Fitting a helical minibinder to a cyclic nucleotide-binding domain protein

How can a small protein cover an oily surface that is bordered by charges? The site on this cyclic nucleotide-binding domain-containing protein from Embleya combines a partly nonpolar helix, aromatic loops and several arginines. A binder has to bury the nonpolar groups while leaving the charged ones with partners or water.

Target sequence: MFHVSGRIGLIPKQHLDRLLAFGRPVTFEPGTRLFEEDRPARSFWLVEGGSVCLDVHVPGGHPATVETLGPGELVGWSWLFPPYRWHLGGRAVGPVRAVEFDAGAVRAECERDPDFGRAINLVCAQVIADRLQASRLRLLDLYGPHHAANDDLAER

Starting binder: MSEEELAELFRITSDEDLRALAYIYLVLRRIYEKSGGKDEEVRKTLEKAEKIFREAFEEARRR

Modelled complex:
């Protein structure tokens, strides 16, 4: 049995049970690449333990970290929209326990059952919006009220 | 939000979350329209997404 937290756990039970039926438990060793930029998005994951780092390729440099996802968070959204290819990558930071979903099967069920499709799309939008808003708040913290040291940057 | 503005957002960002939200917004808008404008939970989510998109466009312009 998978414990699901956050907004995805708010899906009506019947639809949540159906979603979870498409999942299987998996584990990843530290450093394992779960998916790569520009490859087909055939799976997505719900993290149960550990952390997954999302990154993008930067020409001439090291991959740039976009976000780190932890327990209760879904990994990857590129499976939801054409052409269903990843536009970023994902890597296990340490040991990861997760539920792996067959993206094609979940998409087909959304198409077959409009009520399921509504429930999935609605909760995904709410989760993504919450994450985007949290990211902006973290950015505001970086550029908000200074530490006292910032006021002294030019003293030297 | 016009479809043209969303298409522009989809093209110019590598942020997976923002791209996904833009696509899902189009799906939810169709669901809302089919409800005859009566699906309040979907409407509230569409409005939240629109605020996020406007903020993303403002941030892009400052760069």
């Amino acid at each position: 049995m998978f414990h699901v937290s956050g907004r995805i756990g708010l899906i009506p039970k019947q639809h949540l049970d159906r979603l979870l039926a498409f999942g299987r438990p998996v584990t990843f060793e530290p450093g394992t690449r779960l998916f790569e930029e520009d490859r087909p998005a055939r799976s997505f994951w719900l993290v149960e333990g550990g952390s997954v780092c999302l990154d993008v390729h930067v020409p001439g440099g090291h991959p740039a970290t976009v976000e780190t996802l932890g327990p209760g968070e879904l990994v990857g959204w590129s499976w939801l929209f054409p052409p269903y290819r990843w536009h970023l990558g994902g890597r296990a930071v340490g040991p990861v326990r997760a539920v792996e979903f067959d993206a094609g099967a979940v998409r087909a069920e959304c198409e077959r059952d409009p009520d399921f499709g509504r429930a999935i799309n609605l909760v995904c939008a709410q989760v993504i919006a919450d994450r985007l808003q949290a990211s902006r708040l973290r950015l505001l913290d970086l550029y908000g009220p200074h530490h006292a040291a910032n006021d002294d940057l030019a003293e030297r | 939000m016009s479809e043209e503005e969303l298409a522009e957002l989809f093209r110019i960002t590598s942020d997976e979350d923002l791209r996904a939200l833009a696509y899902i917004y189009l799906v939810l808008r169709r669901i809302y329209e089919k409800s005859g404008g009566k699906d309040e939970e979907v409407r509230k989510t569409l409005e939240k997404a629109e605020k996020i998109f406007r903020e993303a466009f403002e941030e892009a312009r400052r760069r």

Every structure and outcome here comes from a model's prediction, and none from an experiment.

The binder has 63 residues, so any higher residue number belongs to the target. Its second helix lies across the target's Phe81 and the helical stretch from Asn121 to Leu132, with its third helix alongside. Each mutant is compared with the parent, the best design up to that point.

T45A shortens a third-helix threonine that rests on the target's Leu122 and hydrogen-bonds to Gln126. The mutation is computed to be neutral. Alanine only grazes Leu122, but the binder's Val42 now packs there, which may compensate. The hydrogen bond appears dispensable.

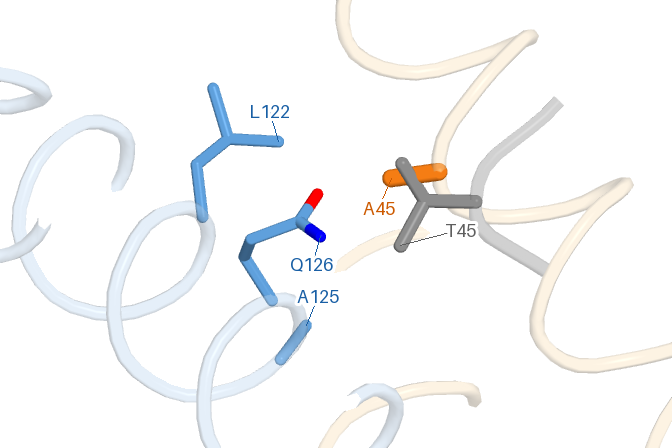
T45A beside Leu122, Ala125 and Gln126, with the old side chain gray, the new one orange and target residues blue. Dashes in these pictures mark polar contacts in a single prediction; a bond that most other predictions lack is treated as absent in the text.

D17P, Y23F and D39E come together. On the second helix, Asp17 pairs with the target's Arg131 and touches Leu132, while Tyr23 lies on Phe81 and Pro82. Asp39, in a loop, pairs with Arg118. This mutant is expected to be a much weaker binder. Pro17 loses the salt bridge, Phe23 adds Leu80, and Glu39 keeps Arg118, but the binder's Glu41 leaves both Arg118 and Leu122. Lost charge pairs or proline's missing backbone NH could be responsible; the three mutations cannot be separated.

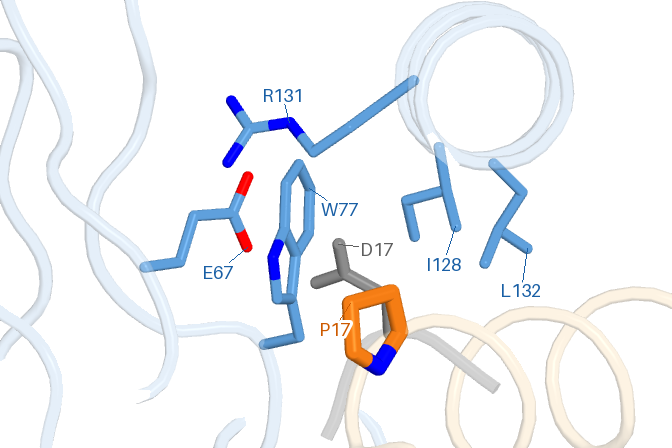
D17P near the target's Trp77, Arg131 and Leu132.

L28K replaces a second-helix leucine that sits against the target's Asn121 and Leu122. The computed effect is strongly unfavorable, and the model finds no reliable placement for the binder. Lysine probably brings a charge into a sheltered spot where nothing repays the cost of shedding its water.

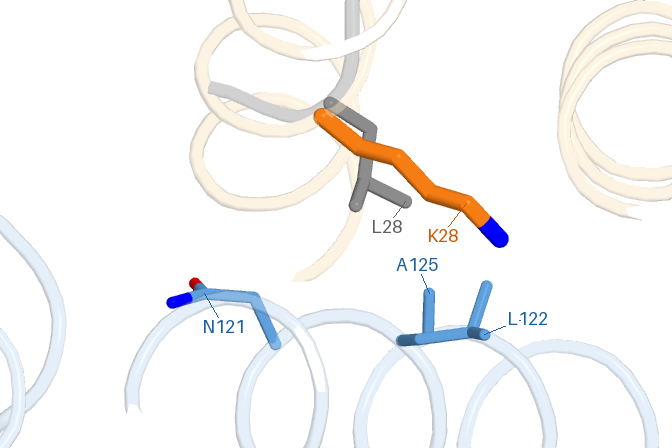
L28K, overlaid on the parent's pose, with the target's Asn121, Leu122 and Ala125.

Y23R and V42Y alter the ring that lies on the target's Phe81 and Pro82 and a third-helix valine at the fringe of Arg118 and Leu122. Together they are computed to be highly unfavorable. Arg23 retains only Phe81. Tyr42 hydrogen-bonds to the backbone of Arg118, while the binder's Asp39 and Glu41 both lose their salt bridges to that residue. The bulky tyrosine may displace them, though the loss of the ring at 23 could also matter.

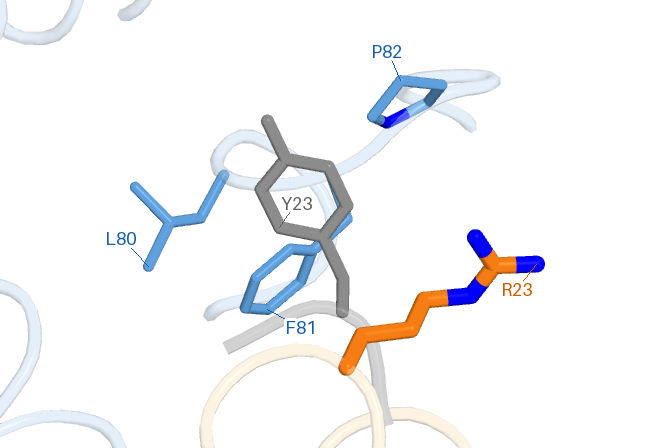
Y23R against the target's Leu80, Phe81 and Pro82.

I24V trims a methyl group from a second-helix residue nestled against the target's Asn121, Cys124 and Ala125. Predicted binding hardly changes. Valine gives up Cys124 and keeps the others, so a smaller branched side chain seems sufficient.

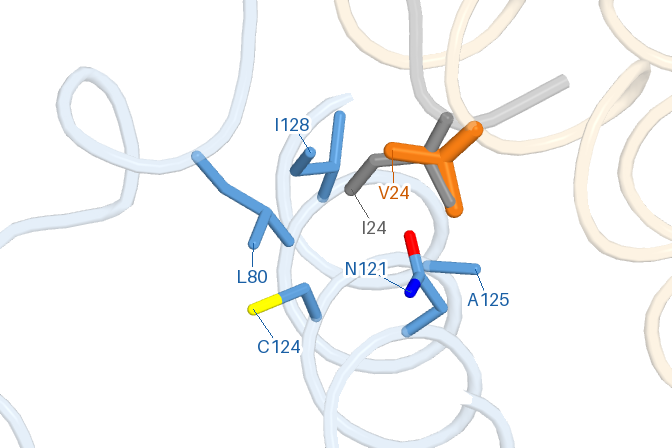
I24V among the target's Asn121, Cys124 and Ala125.

The next mutant combines E16A, L18G and V42Y. At the start of the second helix, Glu16 touches the target's His87 and Leu18 touches Leu132; Val42 lies near Arg118. A far weaker binder is expected, and no dependable pose emerges. Glycine may loosen the helix while both truncations remove packing. V42Y has now appeared in two poor mutants, but never alone.

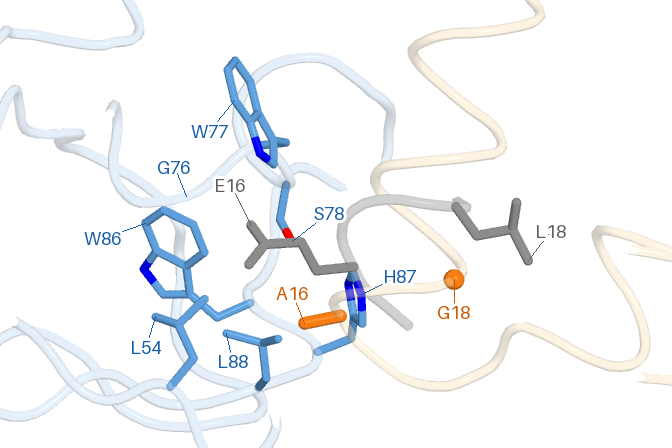
E16A and L18G, overlaid on the parent's pose, near the target's Trp77, His87 and Leu88.

S14E changes a loop serine with no lasting target contact, and T45L revisits the threonine on Leu122 and Gln126. The pair is computed to make little difference. Glu14 stays clear of the target, and Leu45 trades the hydrogen bond for packing on Ala125. Position 45 seems tolerant of both smaller and larger side chains.

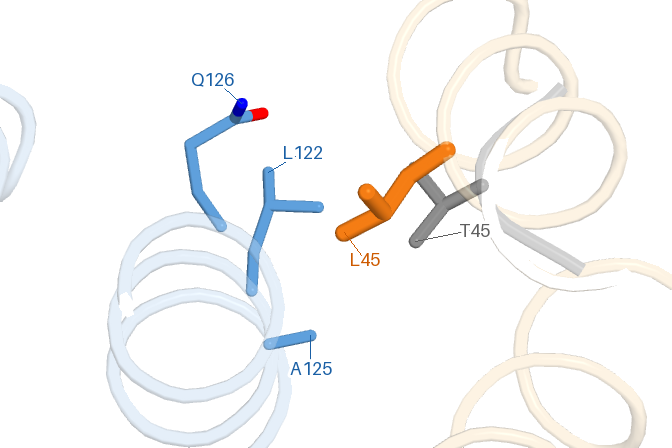
T45L beside the target's Leu122, Ala125 and Gln126.

E59R reverses a third-helix charge that pairs with the target's Arg136, and R63Q changes the terminal residue, which has no steady contact. The combination is computed to be favorable, and this mutant becomes the parent. Arg59 reaches Leu140 but also sits near the like charge of Arg136, while Gln63 remains free. These contacts do not readily explain the gain, and neither mutation can be credited alone.

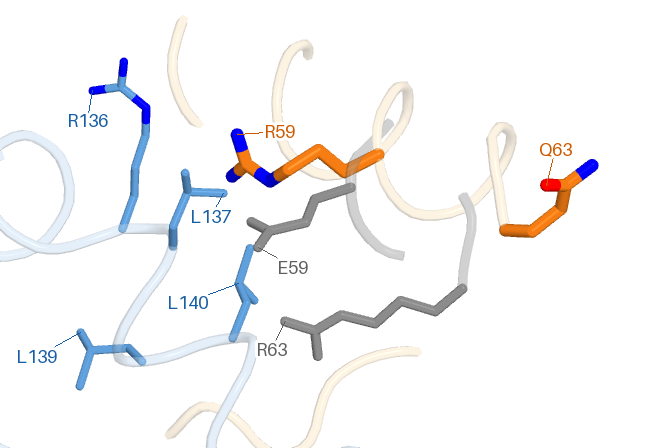
E59R and R63Q, with the target's Arg136 and Leu140.

D17N removes the charge from the aspartate that pairs with the target's Arg131 and touches Leu132. The result is expected to be a stronger binder and is carried forward as the parent. Asn17 gives up the salt bridge, hydrogen-bonds to Trp77 and adds packing on Ile128. The binder's Glu16 also engages Trp77, including its backbone, and Phe10 reaches Phe81. The benefit probably comes from seating this end of the helix more closely against the target's loop.

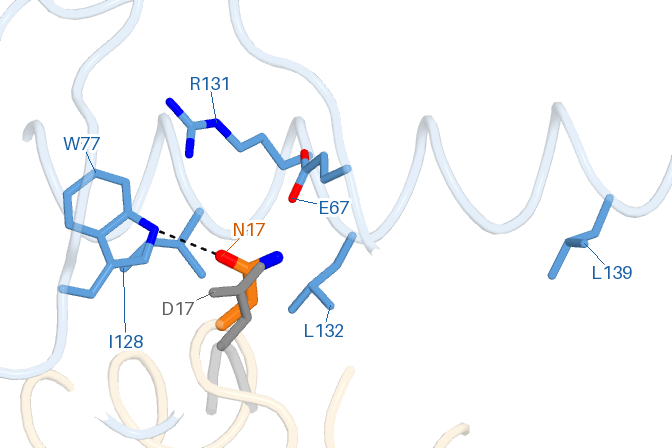
D17N among the target's Trp77, Ile128, Arg131 and Leu132.

K48R swaps a third-helix lysine that lies on the target's Ala129 and pairs with Asp130, close to the target's Arg7. The computed outcome is a draw. Arginine keeps these contacts and adds a hydrogen bond to Gln133, which may be worth little where water competes for the same groups.

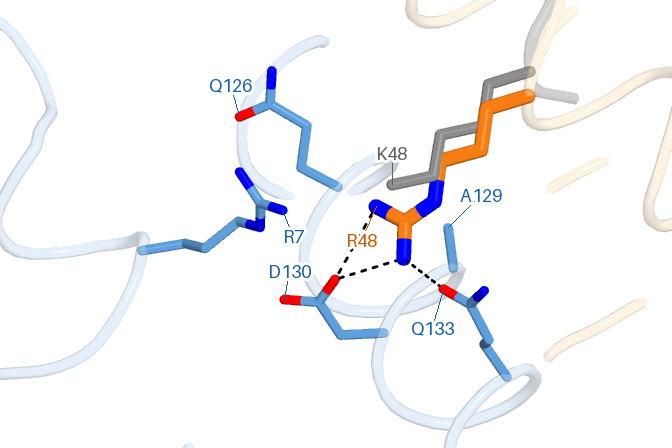
K48R with the target's Arg7, Ala129, Asp130 and Gln133.

K51A removes a third-helix lysine that has no steady partner on the target. Binding is predicted to stay about level. Alanine makes no contact either, and small shifts, such as the binder's Lys48 and Ile52 settling on Gln133, bring no evident benefit.

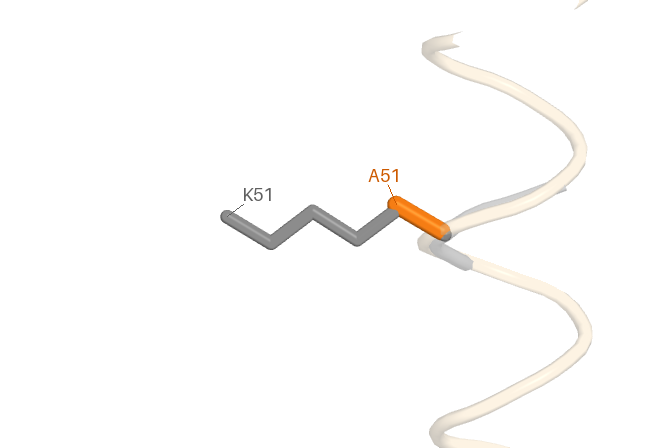
K51A, with the parent overlaid on the new pose and no target residue near enough to draw.

R59L takes away the arginine that sits near the target's Arg136. This is computed to be neither favorable nor unfavorable. Leucine holds no steady contact, which suggests that the earlier gain does not depend on a particular interaction made by Arg59.

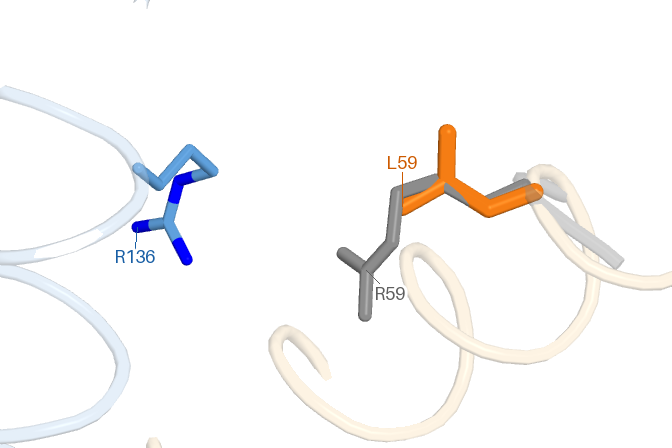
R59L near the target's Arg136.

E16N and L28M both fall on the second helix. In this parent, Glu16 hydrogen-bonds to the backbone of the target's Trp77 and Ser78 and to the Ser78 side chain, and packs on His87 and Leu88. Leu28 still sits on Asn121 and Leu122. The mutant is expected to be a weaker binder. Met28 preserves leucine's contacts, whereas Asn16 keeps only Leu88. The shorter, neutral side chain's lost hydrogen bonds are the likelier cause, although methionine cannot be ruled out.

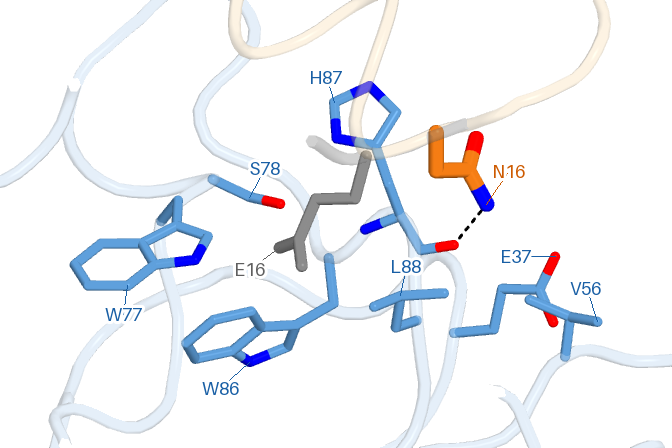
E16N beside the target's Trp77, Ser78, His87 and Leu88.

D39N turns the loop aspartate paired with the target's Arg118 into an amide of nearly the same shape. The mutation is computed to be strongly unfavorable. Asn39 scarcely reaches Arg118, and at the far end of the interface the binder's Glu16 loses Trp77. This salt bridge may therefore help position the whole binder.

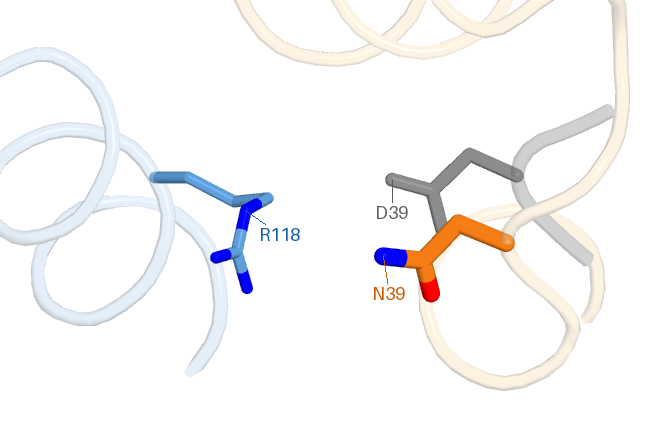
D39N next to the target's Arg118.

R19Y replaces a second-helix arginine that lies on the target's Phe81 and hydrogen-bonds to His87, while K48Q replaces the lysine paired with Asp130. Expected binding is much the same. Tyr19 keeps only Phe81 and Gln48 only Ala129. Losing Asp130 may be offset by relief from the repulsion of the target's Arg7.

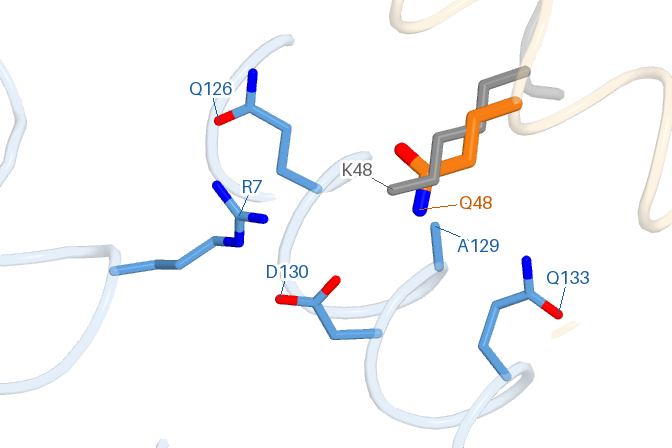
K48Q with the target's Arg7, Ala129 and Asp130.

L9I, N17E and F57L arrive together. Leu9 in the first helix and Phe57 in the third have no steady target contact; Asn17 hydrogen-bonds to the target's Trp77 and packs on Ile128 and Leu132. The set is computed to be favorable and gives a new parent. Glu17 packs on all three and restores the Arg131 salt bridge, despite the nearby negative Glu67. Its extra length over aspartate may allow packing and charge pairing at once. Ile9 and Leu57 stay off the target but could contribute through the binder's fold.

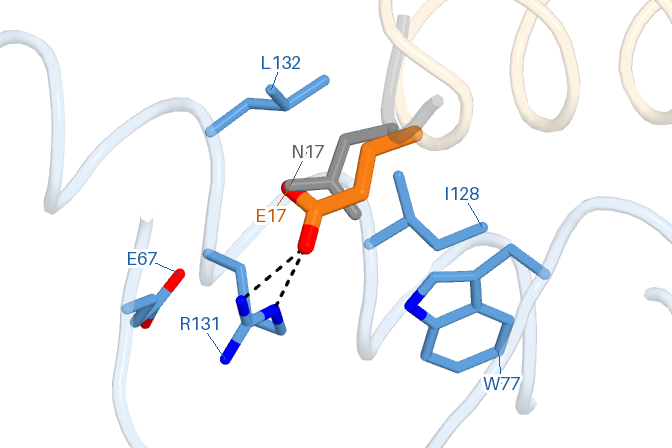
N17E among the target's Glu67, Trp77, Ile128, Arg131 and Leu132.

That mutant is the best design overall, carrying L9I, D17E, F57L, E59R and R63Q relative to the start. It is expected to be a much stronger binder than the starting design, and its interface is modelled with confidence.

Final binder: MSEEELAEIFRITSDEELRALAYIYLVLRRIYEKSGGKDEEVRKTLEKAEKIFREALERARRQ

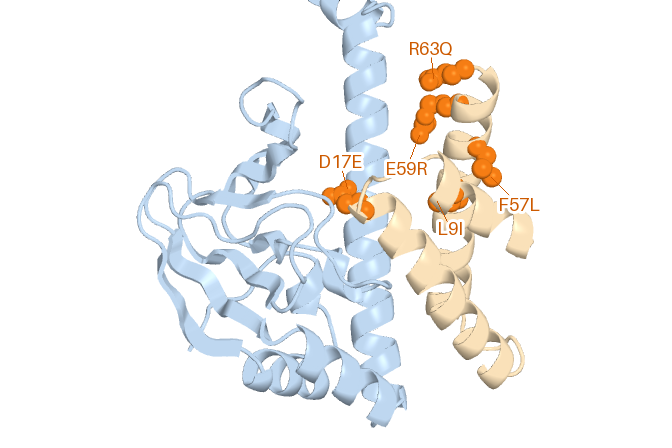
The final complex, with the target pale blue, the binder pale orange and side chains that differ from the start as orange spheres.

For this target, the predictions favor a nonpolar middle held by polar contacts at both ends. In the middle, the binder's Ala20 and Tyr23 cover the target's patch around Phe81, while Leu21, Ile24 and Leu28 lie along its helix. Valine is tolerated at 24, but 28 should stay nonpolar. At one end, the predictions favor aspartate at 39, with Glu41 beside it, facing the target's Arg118. At the other, they favor keeping Glu16 for hydrogen bonds to Trp77 and Ser78, and a polar residue at 17 that reaches Trp77 and Ile128, with glutamate also able to pair with Arg131. Binder positions 45, 48, 51 and 59 allow more variety.

The clearest things to avoid are lysine at 28 and loss of the charge at 39. Proline at 17, glycine at 18 and tyrosine at 42 also deserve caution, though each is seen only alongside other mutations.